# Recognition of a glycosyltransferase strand edge by a minibinder

A methionine on an exposed β-strand marked the centre of this binding site, offering a backbone for strand pairing and a flexible, nonpolar side chain for packing. It belonged to a glycosyltransferase family 2 protein from *Dialister*, the target of a 90-residue minibinder. All structures and outcomes described here came from computation, and no affinity was measured.

Target sequence: MLISVIVPVYNVEKYLRRCVESIMSQTYKEIEILLIDDGSTDDSGRICDDLAIKDRRIHVFHKENGGVSSARNLGIERACGDYICFVDSDDWIDIDYFESAMPILKEAHPTLLMNNYMKDDGDGHRFCKFPPSPTLYLGEEEAFYEMVNGSHLGWEPIASFYEAIGCKRIKFDSHIVFGEDLLFRFPELQ

Starting binder sequence: SVTREELMRALRLLRREARRIMREFGRSEEEFRGMFGMMAEAVTLRASGFPLRKLIIIQGDIPVVVDIDPDDTVEEVVRKILRELRRALQ

Predicted starting complex, target first:
Amino acid sequence: MLISVIVPVYNVEKYLRRCVESIMSQTYKEIEILLIDDGSTDDSGRICDDLAIKDRRIHVFHKENGGVSSARNLGIERACGDYICFVDSDDWIDIDYFESAMPILKEAHPTLLMNNYMKDDGDGHRFCKFPPSPTLYLGEEEAFYEMVNGSHLGWEPIASFYEAIGCKRIKFDSHIVFGEDLLFRFPELQ
Amino acid sequence: SVTREELMRALRLLRREARRIMREFGRSEEEFRGMFGMMAEAVTLRASGFPLRKLIIIQGDIPVVVDIDPDDTVEEVVRKILRELRRALQ
């Protein structure tokens, strides 16, 4: 069972190596890693290329900036796996994360498997990549901003597994959101 | 195709009832937020055309397994998720 790991990359030079190395080191080996450089202006694009030299499972695609959904869609287009897993470039996953999912994927064969995995910076502090954006058209930032100084306290679906056939039938756009982005766009759901 | 209003109605139902169910079984607001985020994303994906057939959500000791029919409306998907959430917490 091949897993296609799609990593959208945009100006994350500080975190990208940690993210990708956590994927390279997985105990489950039957993976392909798709790094989609969405027009980075920092060293992210070069870091992608460096990582691909180290691991033949890594495939890098450079495109003009179009936003995270456009990067995910390109990754879906190029994916060859049975399941697609999105990993944010500022996150990392435990060394046995894919292996632990395999019994569920193989036995139940879900269209979508979601797991709530909290990020850890190694000091017992949860790390939030973003402070909330300061301004929205709708003024609903206060509901989202209550998110504990930008920490994701167990509601972010990290590295969910999507049946690849299903993903290829849709296009991700600004209306398909993940975790905290849903509350950011629809704060009335607080 | 699912309208924004239809989706928002379904998500409000999900939030209200999932919070109530989780409180009934002594789960924290943090646990609720984690579970709701995953459930809401799944519902939104279904509304966007993802052919959600079998959903598995795992949060700690709470495994929620939902079988979803192709003809289910977004509201019916929400009600199935809520039923299975309650079962998982018992």

In the starting model, binder residues K54, I56 and I58 of strand 1 formed backbone hydrogen bonds along target residues T111 to N116. The target's central methionine, M114, was surrounded by the binder's M38, E41, L55 and I57. Binder helix 2 and the following loop covered a patch around target Y162, while helix 1 lay against the target's C-terminal residues. Each mutant was made from the best design so far, the current lead, and compared with it.

## Helix 2 and the approach to the strand edge

The first mutant was M38Q+E41S+K54N. In helix 2, M38 had rested against target M114, N115, N116 and P157, and E41 had touched target M114 and F178 while hydrogen bonding to Y162. In strand 1, K54 had lain against target A108 and P110, its backbone paired with T111 and L112. Predicted affinity was far lower. No reliable binding arrangement emerged, so new contacts could not be assigned. Shorter or more polar side chains may have weakened the central packing, but the loss could not be traced to any one mutation.

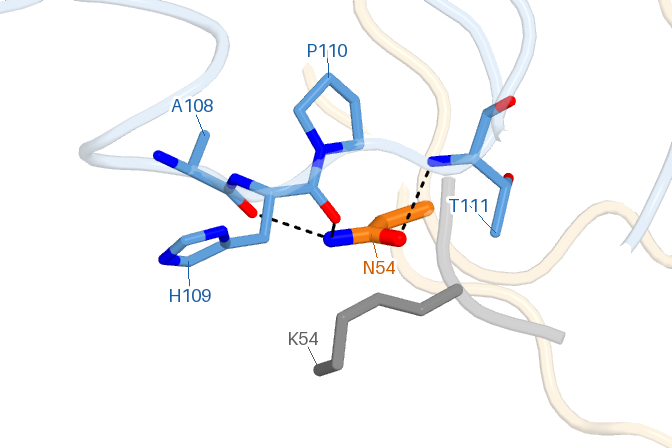
The binder's K54N mutation is shown near target A108, H109, P110 and T111, with the old side chain in gray, the new one in orange and target residues in blue. Dashes in these pictures mark polar contacts in a single prediction; a bond that most other predictions lack is treated as absent in the text.

G49A added a methyl group in the loop after helix 2, where the glycine had only grazed target I170. Predicted affinity was essentially unchanged, and the starting design remained the current lead. Alanine made the same marginal contact. The binder shifted, gaining a hydrogen bond from its G34 backbone to target N116 while losing some packing at its M38 and L45, changes that may have offset each other.

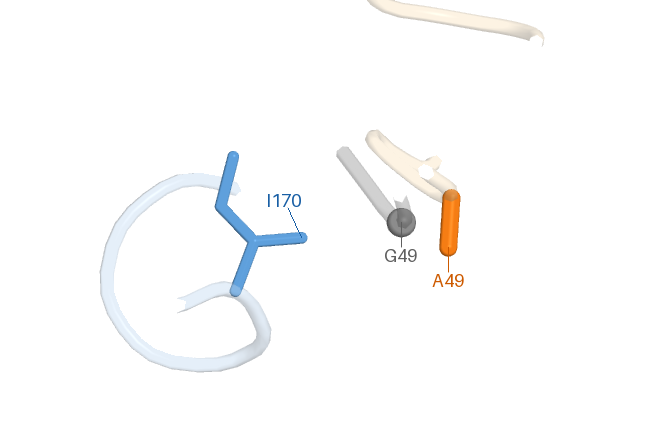
The binder's G49A mutation is shown beside target I170.

E41S was then tested alone, removing the glutamate that reached across target M114 and F178 to Y162. This mutant was a poorer predicted binder. Serine kept the F178 contact but lost the M114 packing and the Y162 hydrogen bond. Glutamate probably suited the site because its methylene groups could lie on methionine while its carboxylate reached the tyrosine hydroxyl. The penalty was smaller than in the triple mutant, suggesting that M38Q, K54N or both had added to that loss.

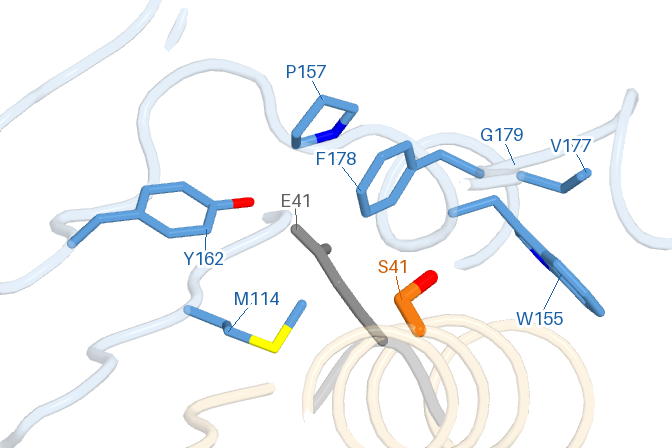
The binder's E41S mutation is shown among target residues including M114, Y162 and F178.

## The flanks of the interface

R4E reversed a charge near the start of helix 1, where arginine had touched target F186 and formed a salt bridge with E188. The calculation favored the mutant, which became the current lead. Glutamate only brushed target R185 and F186. A negative charge might have been more comfortable near R185, but the contacts did not explain why giving up a salt bridge helped.

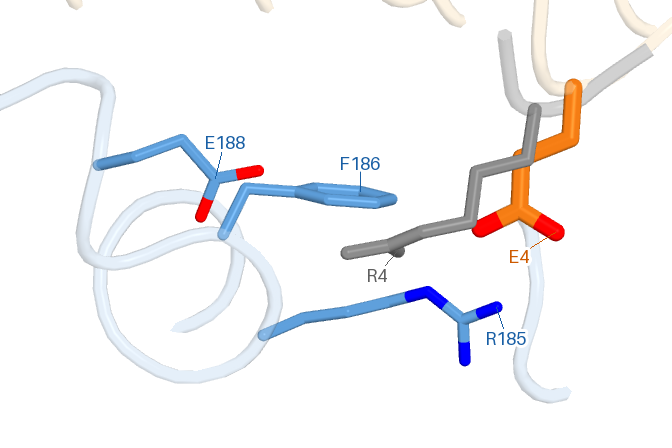
The binder's R4E mutation is shown with target R185, F186 and E188.

P63R replaced a proline in strand 2 that had made no consistent contact with the target. Predicted affinity was higher, and the mutation was carried forward with R4E. Arginine just reached target I104, and binder R15 lost a hydrogen bond to the backbone of target E188. Neither change accounted for the gain. Because proline lacks a backbone amide hydrogen and fits poorly in many strands, its removal may have steadied the binder's own sheet.

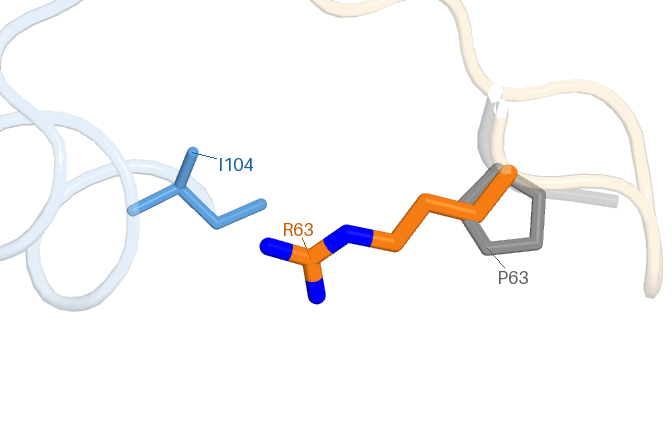
The binder's P63R mutation is shown near target I104.

## The helical face and the adjoining loop

R15E+R33I+S48Q altered both helices. In helix 1, R15 had lain on target L189 and hydrogen bonded to the backbone of L189 and Q190. In helix 2, R33 had skimmed target F130, and S48 had touched target I176. The modelled interface improved, and all three mutations entered the current lead.

The binder settled into a different position, with E15 against target F144 and M147, I33 against target P131, S133 and M147, and Q48 still on target I176. Binder E4, L7 and M8 gained contacts with target L182, F178 and F144, respectively. Isoleucine plausibly suited the proline and methionine surface better than a charged group did, and removing R15 may have freed helix 1 from the target's C-terminus. The individual contributions were not separated.

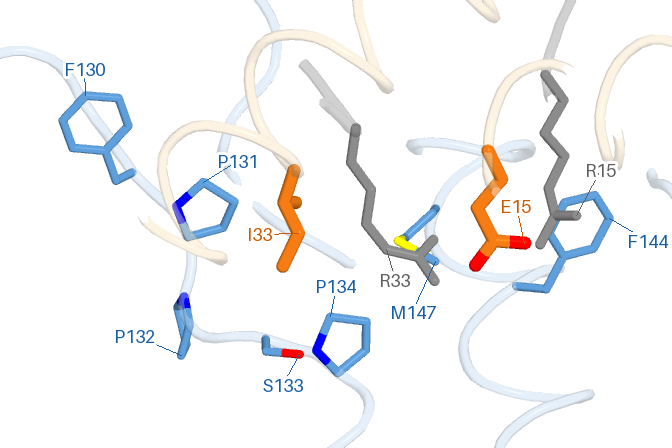
The binder's R33I and R15E mutations are shown with target residues including F130, P131, S133, F144 and M147.

The next mutant was L11F+M38L+Q48W. Binder L11 had contacted target V148 and F178, M38 had occupied its site between target M114, N115, N116 and P157, and Q48 had rested on target I176. The combination was strongly disfavored by the calculation. The binder moved, leaving F11 on target L182 and L38 without the N115 contact, while W48 touched target I176, D181 and R185. Binder L7 and M8 left target F178, and binder E4 approached the like-charged target E188. The larger rings may have displaced the helices, although the branched leucine could also have contributed.

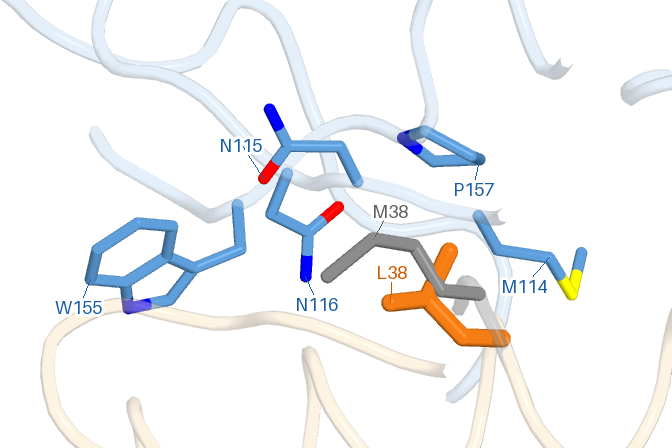
The binder's M38L mutation is shown among target M114, N115, N116, W155 and P157.

L52Y changed the loop leading into strand 1, where leucine had packed against target L112. The result was a much poorer predicted binder. Tyrosine still touched L112, but binder M8 and L11 lost target F178, and new contacts arose elsewhere, including binder L7 with target F186. A bulkier ring at this junction may have disturbed the seating of the helices, since the local contact alone did not explain so large a loss.

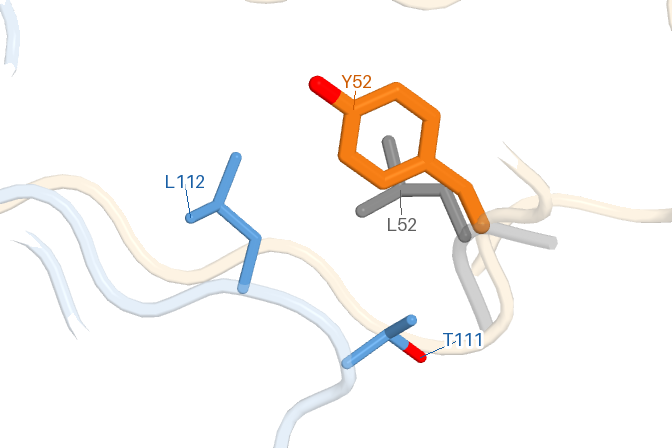
The binder's L52Y mutation is shown beside target T111 and L112.

E15Y+A42D+F50V spanned both helices and the loop. Binder E15 had touched target F144 and M147, A42 had sat just within reach of target L112 and M114, and F50 had nestled among target T111, Y162, G166, C167 and I170. The modelled interface deteriorated sharply, leaving no dependable structure of the complex. Aspartate would have placed a charge beside nonpolar side chains, and valine could hardly have filled the space of a phenyl ring. Both were plausible causes, but none of the three mutations was tested alone.

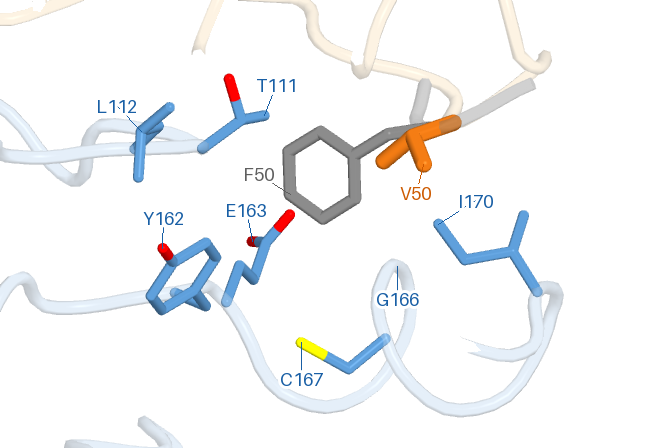
The binder's F50V mutation is shown with the mutant superimposed on the earlier design's pose, near target residues including T111, Y162, C167 and I170.

## The outer rim

V2E introduced a charge at the binder's N-terminal end, where valine had no persistent partner on the target. The calculation showed no clear preference, and the current lead was retained. Glutamate likewise found no partner. Some helix 1 contacts with target L182 and F178 disappeared, a warning that their loss in other mutants was not a sufficient explanation for lower predicted affinity.

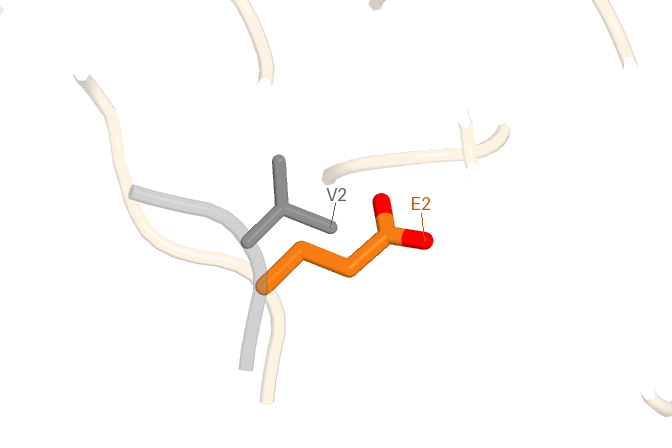
The binder's V2E mutation is shown with no target residue close enough to be drawn.

R63K exchanged basic residues in strand 2, where arginine had lightly touched target I104. Predicted affinity stayed about the same, and arginine was kept. Lysine made a similar glancing contact. This agreed with the idea that the earlier gain came from removing proline, although a benefit from positive charge remained possible.

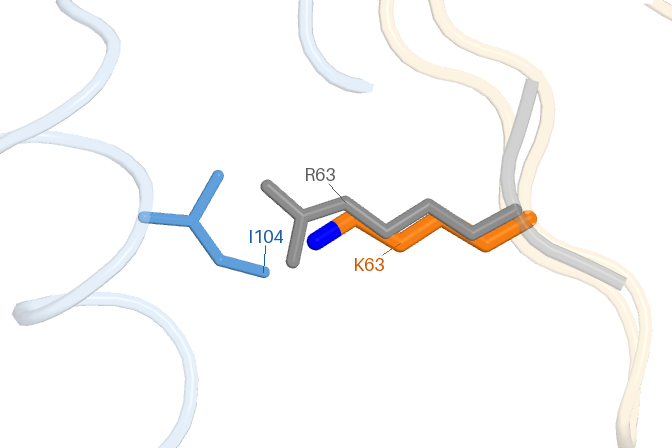
The binder's R63K mutation is shown near target I104.

## The helices and their aromatic neighbours

L45A shortened a helix 2 side chain that had lain against target Y162 and F172. The mutant was a comparable predicted binder and was not carried forward. Alanine only grazed target Y162 and F184, while binder M38 gained target I158 and lost N115. Repacking may have compensated for the missing atoms, or the leucine may have contributed less than its aromatic surroundings implied.

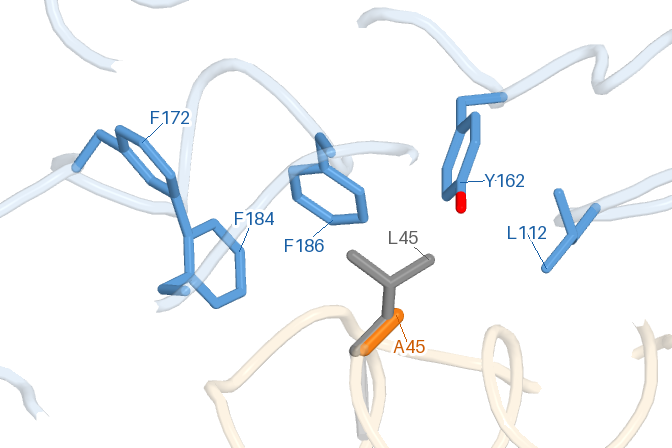
The binder's L45A mutation is shown among target residues including Y162, F172 and F184.

R19H changed a helix 1 residue that had made only slight contact with target M147. Predicted affinity was lower. Histidine had no lasting target contact, and binder E4, L7 and M8 lost their packing on target L182 or F178. Histidine's weaker tendency to form helices may have mattered, but the contacts gave no firm explanation.

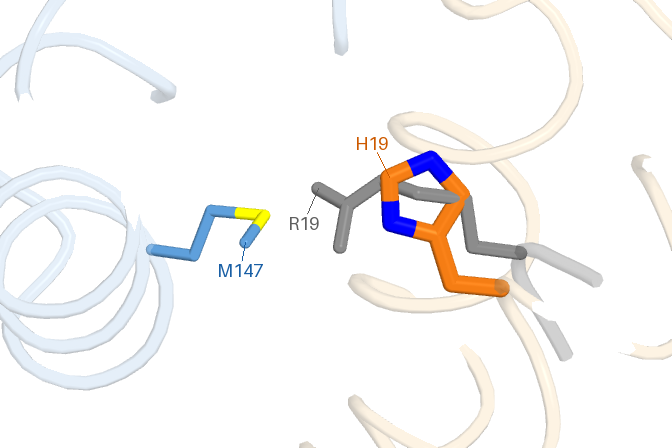
The binder's R19H mutation is shown beside target M147.

G49A was tested again, now in the current lead, where the glycine still lay at the edge of target I170. This time the calculation disfavored it. Alanine added no substantial contact with I170. Binder L7 moved from target F178 to F186, and binder T44 and L45 gained target L182 and F178, respectively. In both backgrounds the methyl group altered contacts elsewhere, perhaps by restricting the loop, and the later arrangement appeared less able to absorb the change.

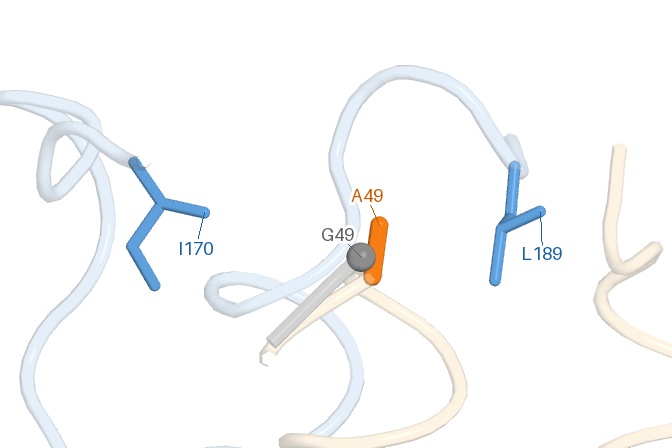
The binder's G49A mutation is shown with target I170 and L189.

E4R+R12M+E30I replaced three charged helical residues. Binder E4 had touched target L182, and E30 had lain on target F130. Binder R12 had formed a salt bridge with target E141, packed against F144 and hydrogen bonded to Y145. The modelled interface deteriorated greatly. In the shifted complex, R4 paired with target D181, M12 touched target F186, and I30 had no regular partner. Binder M8 also lost target F144 and Y145. Removing the polar interactions of R12 may have unseated helix 1, although arginine at position 4 had been the less favored choice before and E30I could have contributed too.

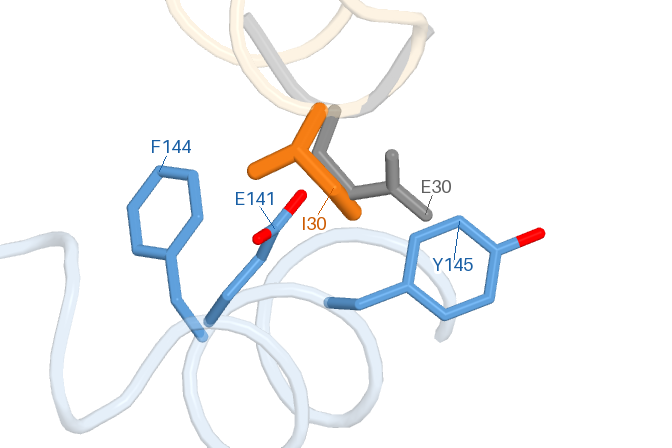
The binder's E30I mutation is shown with the old binder superimposed on the new pose, near target E141, F144 and Y145.

## The interface as a whole

The best design carried R4E+R15E+R33I+S48Q+P63R. It was a far better predicted binder than the starting design, and its interface was modelled with confidence.

Final binder sequence: SVTEEELMRALRLLEREARRIMREFGRSEEEFIGMFGMMAEAVTLRAQGFPLRKLIIIQGDIRVVVDIDPDDTVEEVVRKILRELRRALQ

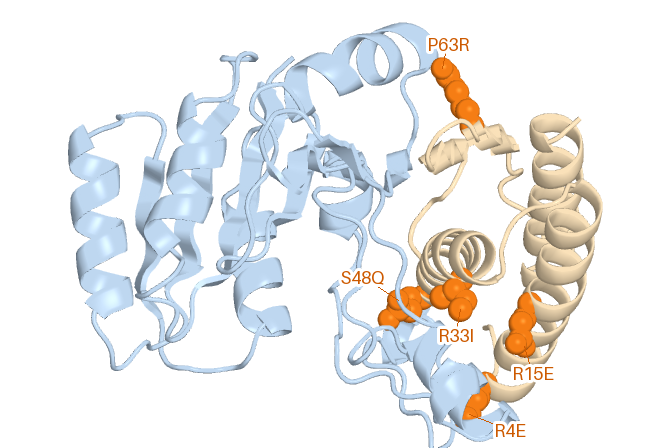
The whole final complex is shown with the target in pale blue, the binder in pale orange and the side chains that differ from the start as orange spheres.

The predictions favored a binder that paired a strand with target T111 to N116 and covered it with nonpolar side chains at binder positions 55 to 58, though these were never varied. Beside this strand, the clearest preferences were for a long hydrogen bond acceptor, glutamate, at binder position 41 to reach target Y162, and for leucine over tyrosine at binder position 52. The binder's flexible M38, aromatic F50 and long K54 completed this core, with support only from combined mutations.

On the helical face, the favored arrangement placed the binder's nonpolar L7, M8, L11 and I33 on the target surface formed by P131, F144, M147, V148 and F178. Binder E15 lay alongside them, and binder R12 reached target E141 and Y145. Elsewhere in the binder, the calculation preferred glutamate to arginine at position 4, arginine to histidine at 19, and arginine or lysine to proline at 63. Glycine was the safer residue at 49, whereas positions 2 and 45 tolerated the substitutions tried. The predictions argued against shortening E41, enlarging the loop residues at 49 and 52, and combinations that brought charge into the nonpolar core, crowded the helices with larger rings or stripped away their polar contacts.